The starting design is an antibody Fv that sits against the strands and neighbouring loops of its target, a bacterial polyketide cyclase. All structures and binding outcomes here are computed predictions, not measurements.

Target: MLEERAHVAAPASVAWSLLTDTQTWPRWGPSVRGVDTPSRFIGAGVRGRVQTAIGLWLPFEVDDWEPGAYWHWRVGGVAATGHRVNPLDATSCEVVLTMPAWAPFYRPVCRVAIDRIARLAAVQTAARRH

Starting design: VH: QVQLQESGPGLVKPSETLSLTCTVSGFSDSLFFDHWVRQAPGKGLEWLGVIDSEGYANYNTPFTSRLTISVDTSKNQFSLKLSSVTAADTAVYYCARRGLRLRYHWGQGTLVTVSS VL: EIVLTQSPDFQSVTPKEKVTITCRASQSVLYSLHWYQQKPDQSPKLLIKHASKLESGIPSRFSGSGSGTDFTLTINSLEAEDAATYYCQQYYTLPPTFGQGTKLEIK

In silico complex, binder last:
């Protein structure tokens, strides 16, 4: 299992919301152009379709779920990424994206995604404080 | 095969601290979520809390002031400490390790009686 | 916190009958509803996860259905070994919560 980690200047709940709110996925997921799901927020067993950057729609299923902490999915029937949030204190957290060991070429995609998540979460947190 | 075993005193005096350890064998993944669940005699299941493989814990609301869960990955153990116990804390205490895809491994449970 | 209400609380049934147990959540848990079996003096055993997915090693006579707030566990052609208490559990949000239980007894 390969990992990318980032420190995020935001509460864990803010990062978790970005990871689980499908409406935000195109804003931080460079390989996600669109999402078609029965619900805005994901949870265990949720199935839907995700549109890749080239426009191809693939089915997905959330196959693992830990509230506030972790989720994993299968895309096109294949194990895909894991998404983890570790609270550090009341105003900061760590986000971890995991990927299969056979897909090291996906690390730059996860790096871009995690940097975008960190930026969006920090901006959202700063705006709330005003 | 994955096995979990609860250990600790079966009798605890009121106002003292209930302390249990769960020892895990045969588990090989680095990502897991360790749970404590209890069941008072004749009653339903009550979730107490969870700690993950990196040491981050969440507790059920009634227990936040007196419950501590910890994990020692080098010993494959996790523990529960419940302070200021009363007779209402008498229950069978179960430990459980959740692996990936909601794969639970449960201990056999241990009865802890709070009595003077 | 999400309250789960099971029905019935108790049912006495004969072998080979079809048994249906329901679980209603106070708010949507999507598909994050799981079913456990607990026999006397034993730890809980997961039967069904994600509302409808049969756990490995569980007999195919068990099935689950539903989403959102209304869920059903079905035992098709009950066997004597199925005498137990059955719990639903939501694990969509913290704290995870259990239903009050449904006790099944064999005739």
């Amino acid at each position: 299992m390969l990992e990318e980690r980032a420190h995020v200047a935001a509460p864990a709940s803010v990062a978790w919301s970005l990871l689980t709110d499908t409406q935000t996925w195109p804003r931080w997921g460079p390989s996600v152009r669109g999402v078609d799901t029965p619900s805005r927020f994901i949870g265990a067993g949720v199935r839907g379709r995700v549109q890749t950057a080239i426009g191809l729609w693939l089915p997905f299923e959330v196959d693992d779920w830990e509230p506030g902490a972790y989720w994993h999915w299968r895309v096109g029937g294949v194990a895909a990424t894991g998404h983890r949030v570790n609270p550090l204190d009341a105003t900061s957290c760590e986000v971890v994206l995991t990927m299969p060991a056979w897909a090291p070429f996906y690390r730059p995609v996860c790096r871009v995604a995690i940097d975008r998540i960190a930026r969006l979460a920090a901006v959202q947190t700063a705006a709330r404080r005003h | 095969q994955v096995q979990l075993q609860e250990s600790g005193p079966g009798l605890v005096k009121p106002s003292e601290t209930l302390s249990l350890t769960c020892t895990v064998s045969g588990f090989s993944d680095s990502l897991f979520f360790d749970h404590w669940v209890r069941q008072a005699p004749g009653k339903g299941l009550e979730w107490l809390g969870v700690i993950d493989s990196e040491g981050y814990a969440n507790y059920n609301t009634p227990f936040t002031s007196r419950l501590t869960i910890s994990v020692d990955t080098s010993k494959n153990q996790f523990s529960l400490k419940l302070s200021s116990v009363t007779a209402a804390d008498t229950a069978v205490y179960y430990c459980a390790r959740r692996g990936l895809r909601l794969r639970y491994h449960w201990g056999q449970g241990t009865l802890v009686t709070v009595s003077s | 916190e999400i309250v789960l209400t099971q029905s019935p609380d108790f049912q006495s049934v004969t072998p080979k009958e079809k048994v249906t147990i329901t679980c209603r959540a106070s708010q949507s848990v999507l598909y994050s509803l799981h079913w456990y079996q607990q026999k006397p003096d034993q730890s809980p055993k997961l039967l069904i996860k994600h509302a409808s997915k049969l756990e490995s090693g569980i007999p195919s006579r068990f099935s689950g259905s539903g989403s959102g707030t209304d869920f059903t566990l079905t035992i098709n052609s009950l066997e004597a070994e199925d005498a137990a208490t059955y719990y639903c559990q939501q694990y969509y949000t913290l704290p995870p919560t259990f239903g009050q239980g449904t006790k099944l007894e064999i005739k």

Numbering is sequential along each chain, not by an antibody scheme. Binder residues are marked VH or VL, and unmarked residues belong to the target.

VH Leu31 and VH Phe33 rest against Tyr70, while VH Arg98 forms salt bridges with Asp64 and Glu66. The second VH loop reaches Arg5, Asn86 and Pro87. The VL loops cover the stretch from Ile42 to Val46, along with Trp65 and Pro67. This design is the first baseline.

What happens when VH R101A is combined with VL Y91W? VH Arg101 pairs with Asp63, lies near Arg74 and hydrogen-bonds to Asp64 through its backbone. VL Tyr91 bonds to Trp65 and Glu66 and leans on Glu66 and Pro67.

The variant comes out about level in the prediction, so the baseline stays. Alanine loses both the salt bridge and the like-charge encounter, and tryptophan loses the bond to Glu66, but both keep their backbone bonds. New contacts elsewhere, including a salt bridge from VL Lys53 to Glu61, may compensate.

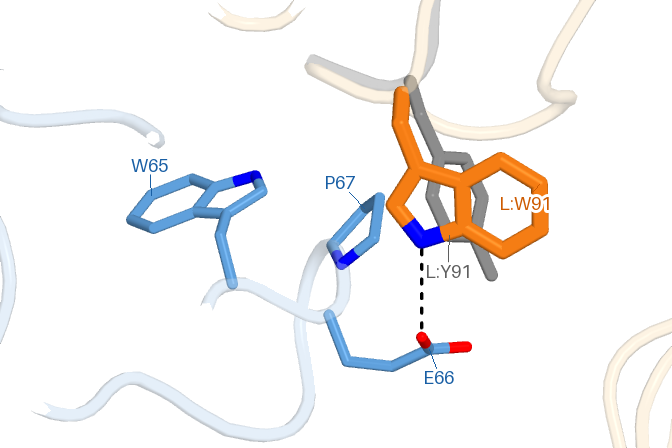
VL Y91W is shown beside Trp65, Glu66 and Pro67, with the old side chain gray, the new one orange and target residues blue. Only one of the repeated predictions is pictured each time, with dashes for its possible hydrogen bonds; the description keeps to bonds found in a majority of the models.

How does VH V50D fare together with VH R101L? VH Val50 only grazes Glu66, and VH Arg101 is again the partner of Asp63.

Predicted binding is essentially unchanged, and neither change is kept. Leucine lies against Asp63 and Asp64 with the backbone bond intact, while the new aspartate puts a negative charge near Glu66. A gain at one site could be cancelling a cost at the other.

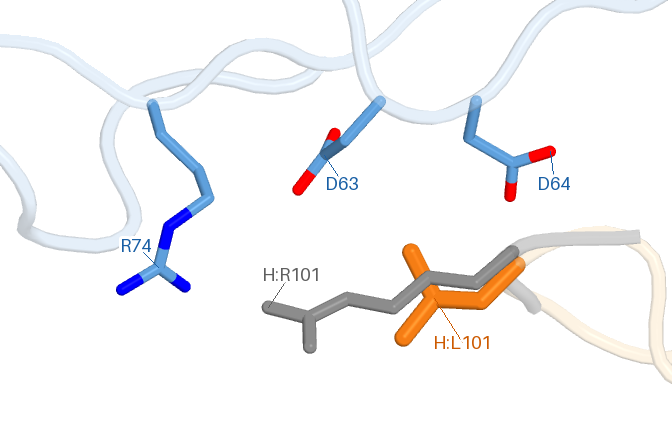
VH R101L is shown with Asp63, Asp64 and Arg74.

What if VH R101L, replacing that same arginine, comes with VH S53E? VH Ser53 has no stable contact with the target.

This variant comes out ahead in the prediction and becomes the baseline. Glutamate forms a salt bridge with Arg84. Leucine rests on Asp63, keeps the backbone bond to Asp64 and brings no charge near Arg74. Either change might be responsible, and this pair alone cannot separate them.

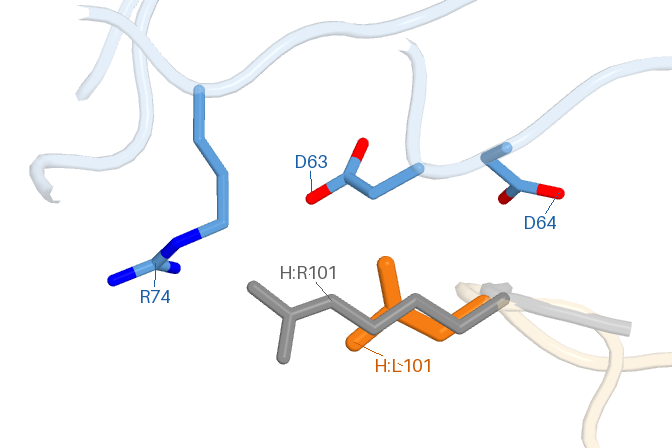
VH R101L is shown in this variant beside Asp63, Asp64 and Arg74.

VH Phe33 lays its ring against Glu66 and Tyr70. What does VH F33R do?

By the model, the variant is far less likely to bind, and it is dropped. Arginine still touches Glu66, but it loses Tyr70 and approaches the positive Arg84. VH Leu31 also loses Tyr70, and a salt bridge from VH Glu54 to Arg84 disappears. Lost aromatic packing and charge repulsion probably both contribute.

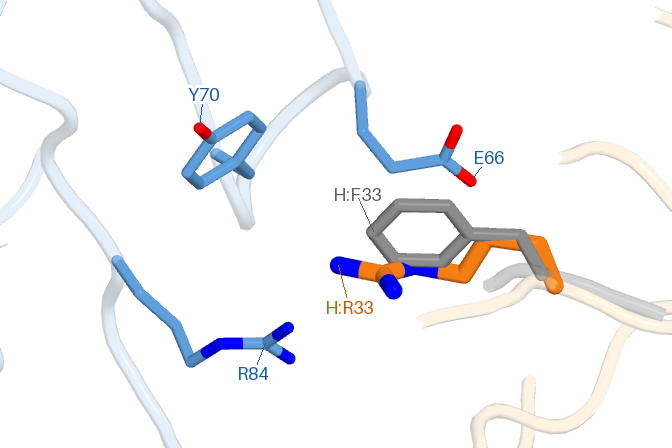
VH F33R is shown among Glu66, Tyr70 and Arg84.

What follows from VH E54Y with VL H50Y? VH Glu54 pairs with Arg5 and Arg84 and hydrogen-bonds to Asn86, though it lies near Glu94. VL His50 sits against Ala44 and Gly45.

The pair is predicted to impair binding, so the baseline stands. VH Tyr54 touches Arg84 and Asn86 without the salt bridges or hydrogen bond, and VH Tyr56 loses Asn86. VL Tyr50 keeps the old contacts and adds a bond to the backbone of Asp63. Removing an acid that served both arginines is the likelier cause, although it is not tested alone.

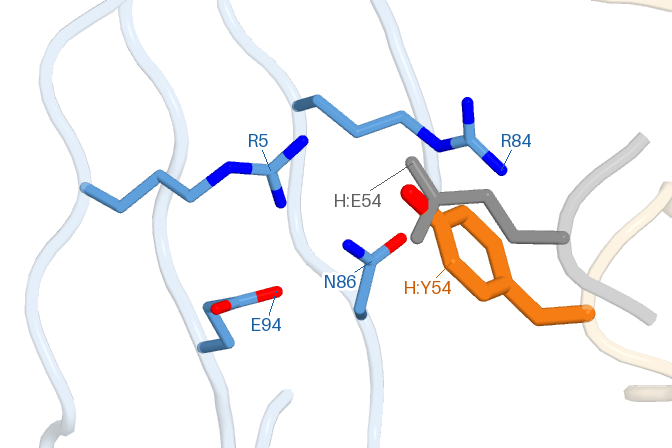
VH E54Y is shown with Arg5, Arg84, Asn86 and Glu94.

VH Leu31 and VH Phe33 both contact Tyr70, and the latter also meets Glu66. How do VH L31W and VH F33N perform together?

They fall far behind in the prediction and are discarded. Tryptophan spans Tyr70 and Arg84, but asparagine touches only Glu66. As with VH F33R, a large setback accompanies the loss of the ring against Tyr70, which suggests that this packing matters. The bulky tryptophan may share the blame.

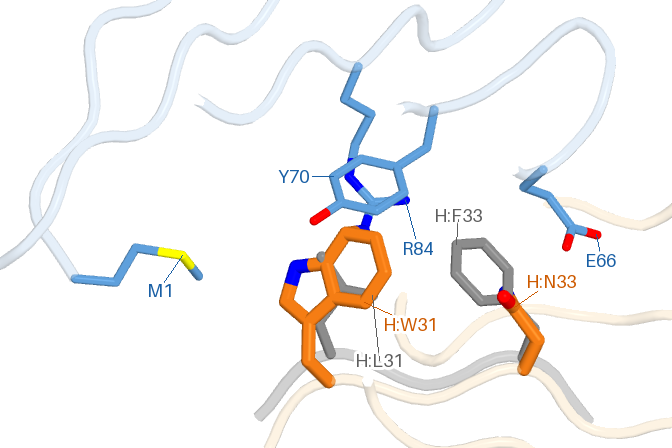
VH L31W and VH F33N are shown near Met1, Glu66, Tyr70 and Arg84.

VH Glu53 forms a salt bridge with Arg84. What does reverting it, by VH E53S, do?

The variant is about equal by the score, and the baseline keeps glutamate. Serine makes no lasting contact, so this salt bridge appears dispensable, perhaps because VH Glu54 already engages Arg84. That points to VH R101L as the main source of the earlier gain.

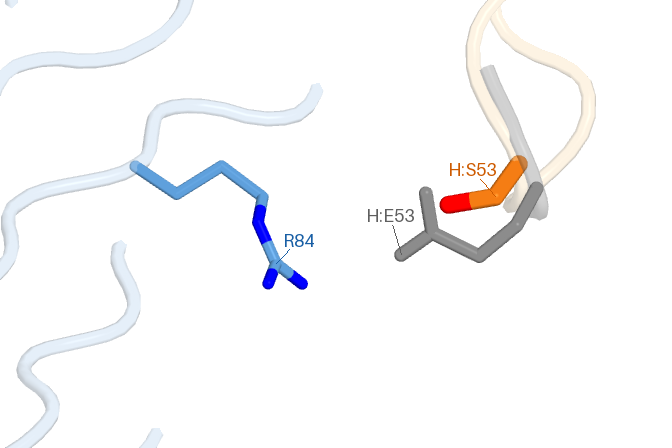
VH E53S is shown beside Arg84.

What if VH E53S is joined by VH L102N? The glutamate pairs with Arg84, while VH Leu102 only brushes Asp64.

This combination is predicted to improve binding, and both changes enter the baseline. Asparagine bonds to Asp64 through its own backbone and also bonds to the backbone of Trp65, while serine just grazes Arg84. VH His35 gains a hydrogen bond to Glu66 as VL Tyr91 trades Glu66 and Pro67 for packing against Ala44 and Trp65. Since the reversion alone was neutral, asparagine plausibly contributes, but the gain may depend on the combination and the rearranged contacts.

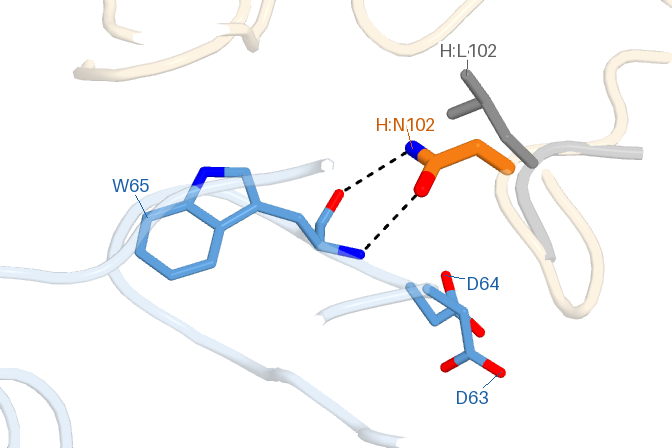
VH L102N is shown with Asp63, Asp64 and Trp65.

VH Asp52 makes only glancing contact with Asn86. What is the effect of VH D52N?

The variant is more likely to bind, by the model, and takes over as the baseline. The new asparagine hydrogen-bonds to Asn86. An amide is about the size of a carboxylate but is uncharged and can donate hydrogen bonds as well as accept them, which probably suits this partner.

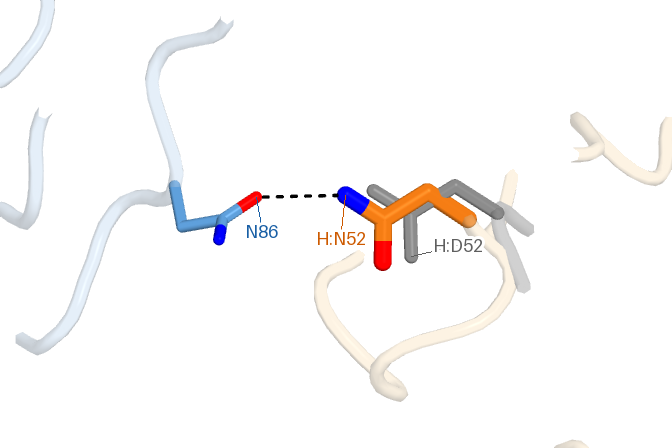
VH D52N is shown next to Asn86.

How does VH F33Y fare with VL L30I? VH Phe33 lies on Glu66 and Tyr70, and VL Leu30 nestles against Ile42 and Val46.

The prediction hardly moves, and the baseline is retained. Tyrosine preserves the ring's contacts and adds Ala69, consistent with a preference for an aromatic side chain here. Isoleucine only skims Ile42, Val46 and their neighbours, with no evident net cost.

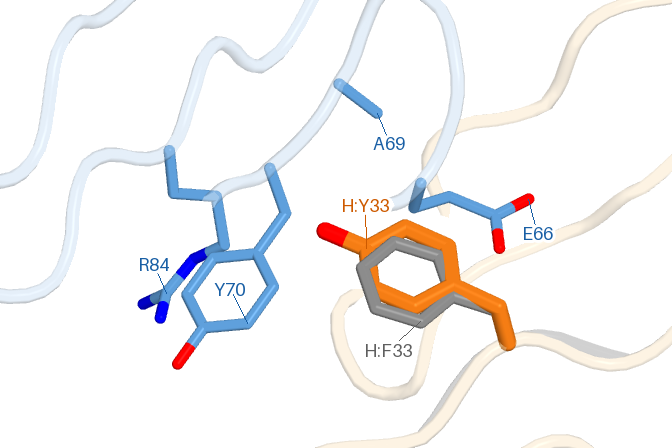
VH F33Y is shown with Glu66, Ala69, Tyr70 and Arg84.

VH Asn52 bonds to Asn86, and VH Tyr56 covers Asn86, Pro87 and Leu88. What comes of VH N52Q with VH Y56F?

By the score the variant is neither superior nor inferior, and it is not adopted. Glutamine keeps the hydrogen bond and phenylalanine keeps the packing. The amide and the ring seem to matter more than the extra methylene or the hydroxyl.

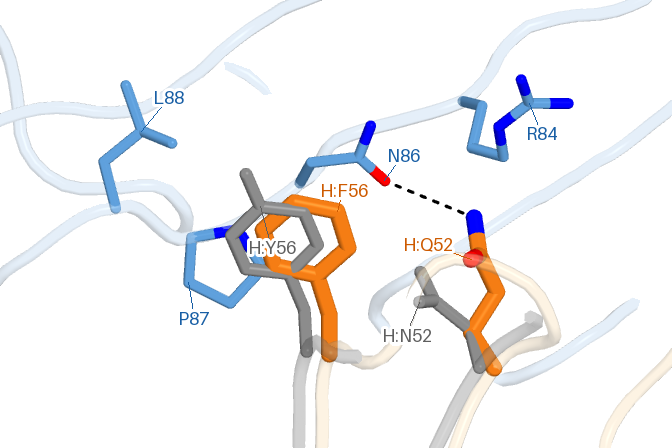
VH Y56F and VH N52Q are shown with Arg84, Asn86, Pro87 and Leu88.

What about VH L31Y with VH N102H? In the baseline, VH Leu31 touches Tyr70 and Arg84, and VH Asn102 bonds to Asp64 and Trp65.

The model finds binding about as likely as before, so the baseline holds. Tyrosine meets the same residues as leucine. Histidine keeps the bond to the Trp65 backbone and rests against Asp64 and Trp65. Both sites apparently have room for a ring.

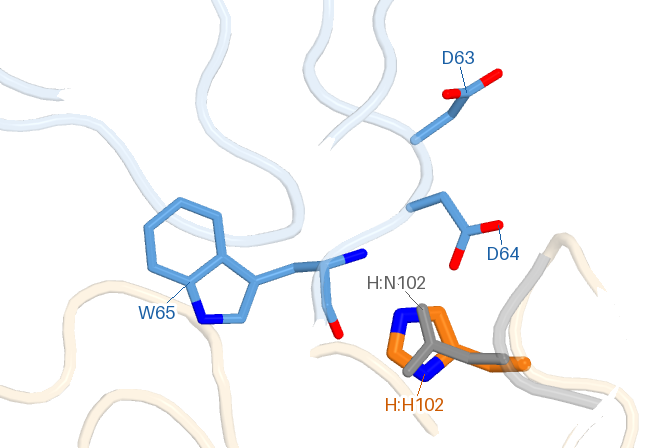
VH N102H is shown beside Asp63, Asp64 and Trp65.

VH Leu101 rests on Asp63 and bonds through its backbone to Asp64, while VL Leu94 touches Pro67. What do VH L101K and VL L94K do?

They leave predicted binding about where it was and are not carried forward. VL Lys94 still touches Pro67. VH Lys101 keeps the backbone bond but loses Asp63 and approaches Arg74. A positive charge thus seems tolerable here, and the contacts do not fully explain leucine's apparent advantage over arginine.

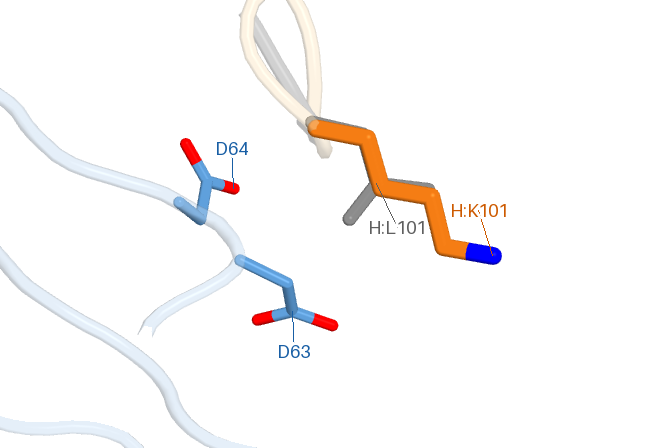
VH L101K is shown with Asp63 and Asp64.

VH Asn102 hydrogen-bonds to Asp64 and the backbone of Trp65. What happens on reverting it with VH N102L?

The variant roughly ties in the prediction, and asparagine stays. Leucine keeps the backbone bond to Asp64 but loses the one to Trp65, and VL Leu30 loses Val46. The asparagine side chain therefore seems unnecessary in this background, leaving the cause of the earlier paired gain uncertain.

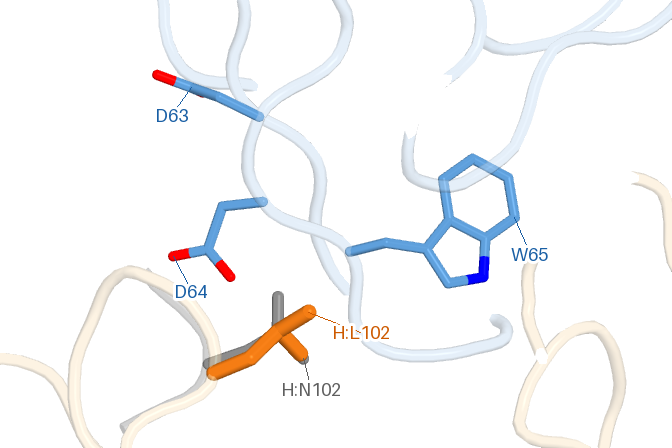
VH N102L is shown with Asp63, Asp64 and Trp65.

The best design overall carries VH D52N, VH R101L and VH L102N, with VH Ser53 restored and VL unchanged. It comes out far ahead of the start in the prediction, and its interface is modelled with confidence.

Final design: VH: QVQLQESGPGLVKPSETLSLTCTVSGFSDSLFFDHWVRQAPGKGLEWLGVINSEGYANYNTPFTSRLTISVDTSKNQFSLKLSSVTAADTAVYYCARRGLLNRYHWGQGTLVTVSS VL: EIVLTQSPDFQSVTPKEKVTITCRASQSVLYSLHWYQQKPDQSPKLLIKHASKLESGIPSRFSGSGSGTDFTLTINSLEAEDAATYYCQQYYTLPPTFGQGTKLEIK

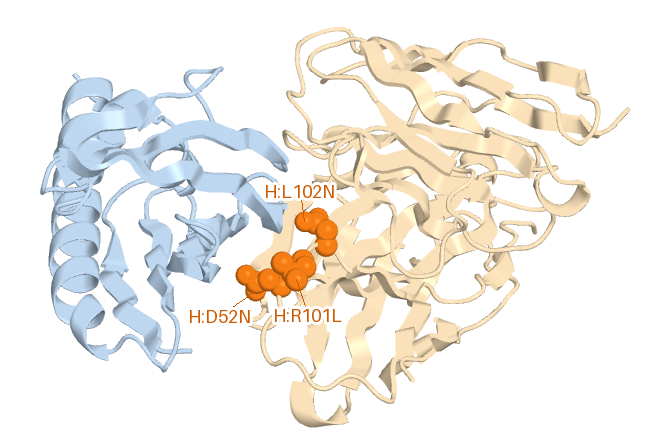
The whole final complex is shown with the target pale blue, the binder pale orange and the side chains that differ from the start as orange spheres.

Against this target, the predictions favor an aromatic ring at VH 33, phenylalanine or tyrosine, lying on Tyr70 and Glu66. They favor a neutral amide at VH 52 to bond with Asn86 and, less certainly, an acid at VH 54 to pair with Arg5 and Arg84. Leucine appears preferable to arginine at VH 101, although lysine is tolerated in a paired change. VH 102 accepts asparagine, histidine or leucine, VH 31 leucine or tyrosine, and VH 56 tyrosine or phenylalanine. VH 53 needs no charge.

The modelled interface also rests on VH Arg98 at Asp64 and Glu66, and on backbone bonds from VL Tyr91 and VL Tyr92 to Trp65, though no variant tests their loss. The predictions argue most strongly against replacing the ring at VH 33 with a positive or small polar side chain, and more tentatively against giving up the charge at VH 54.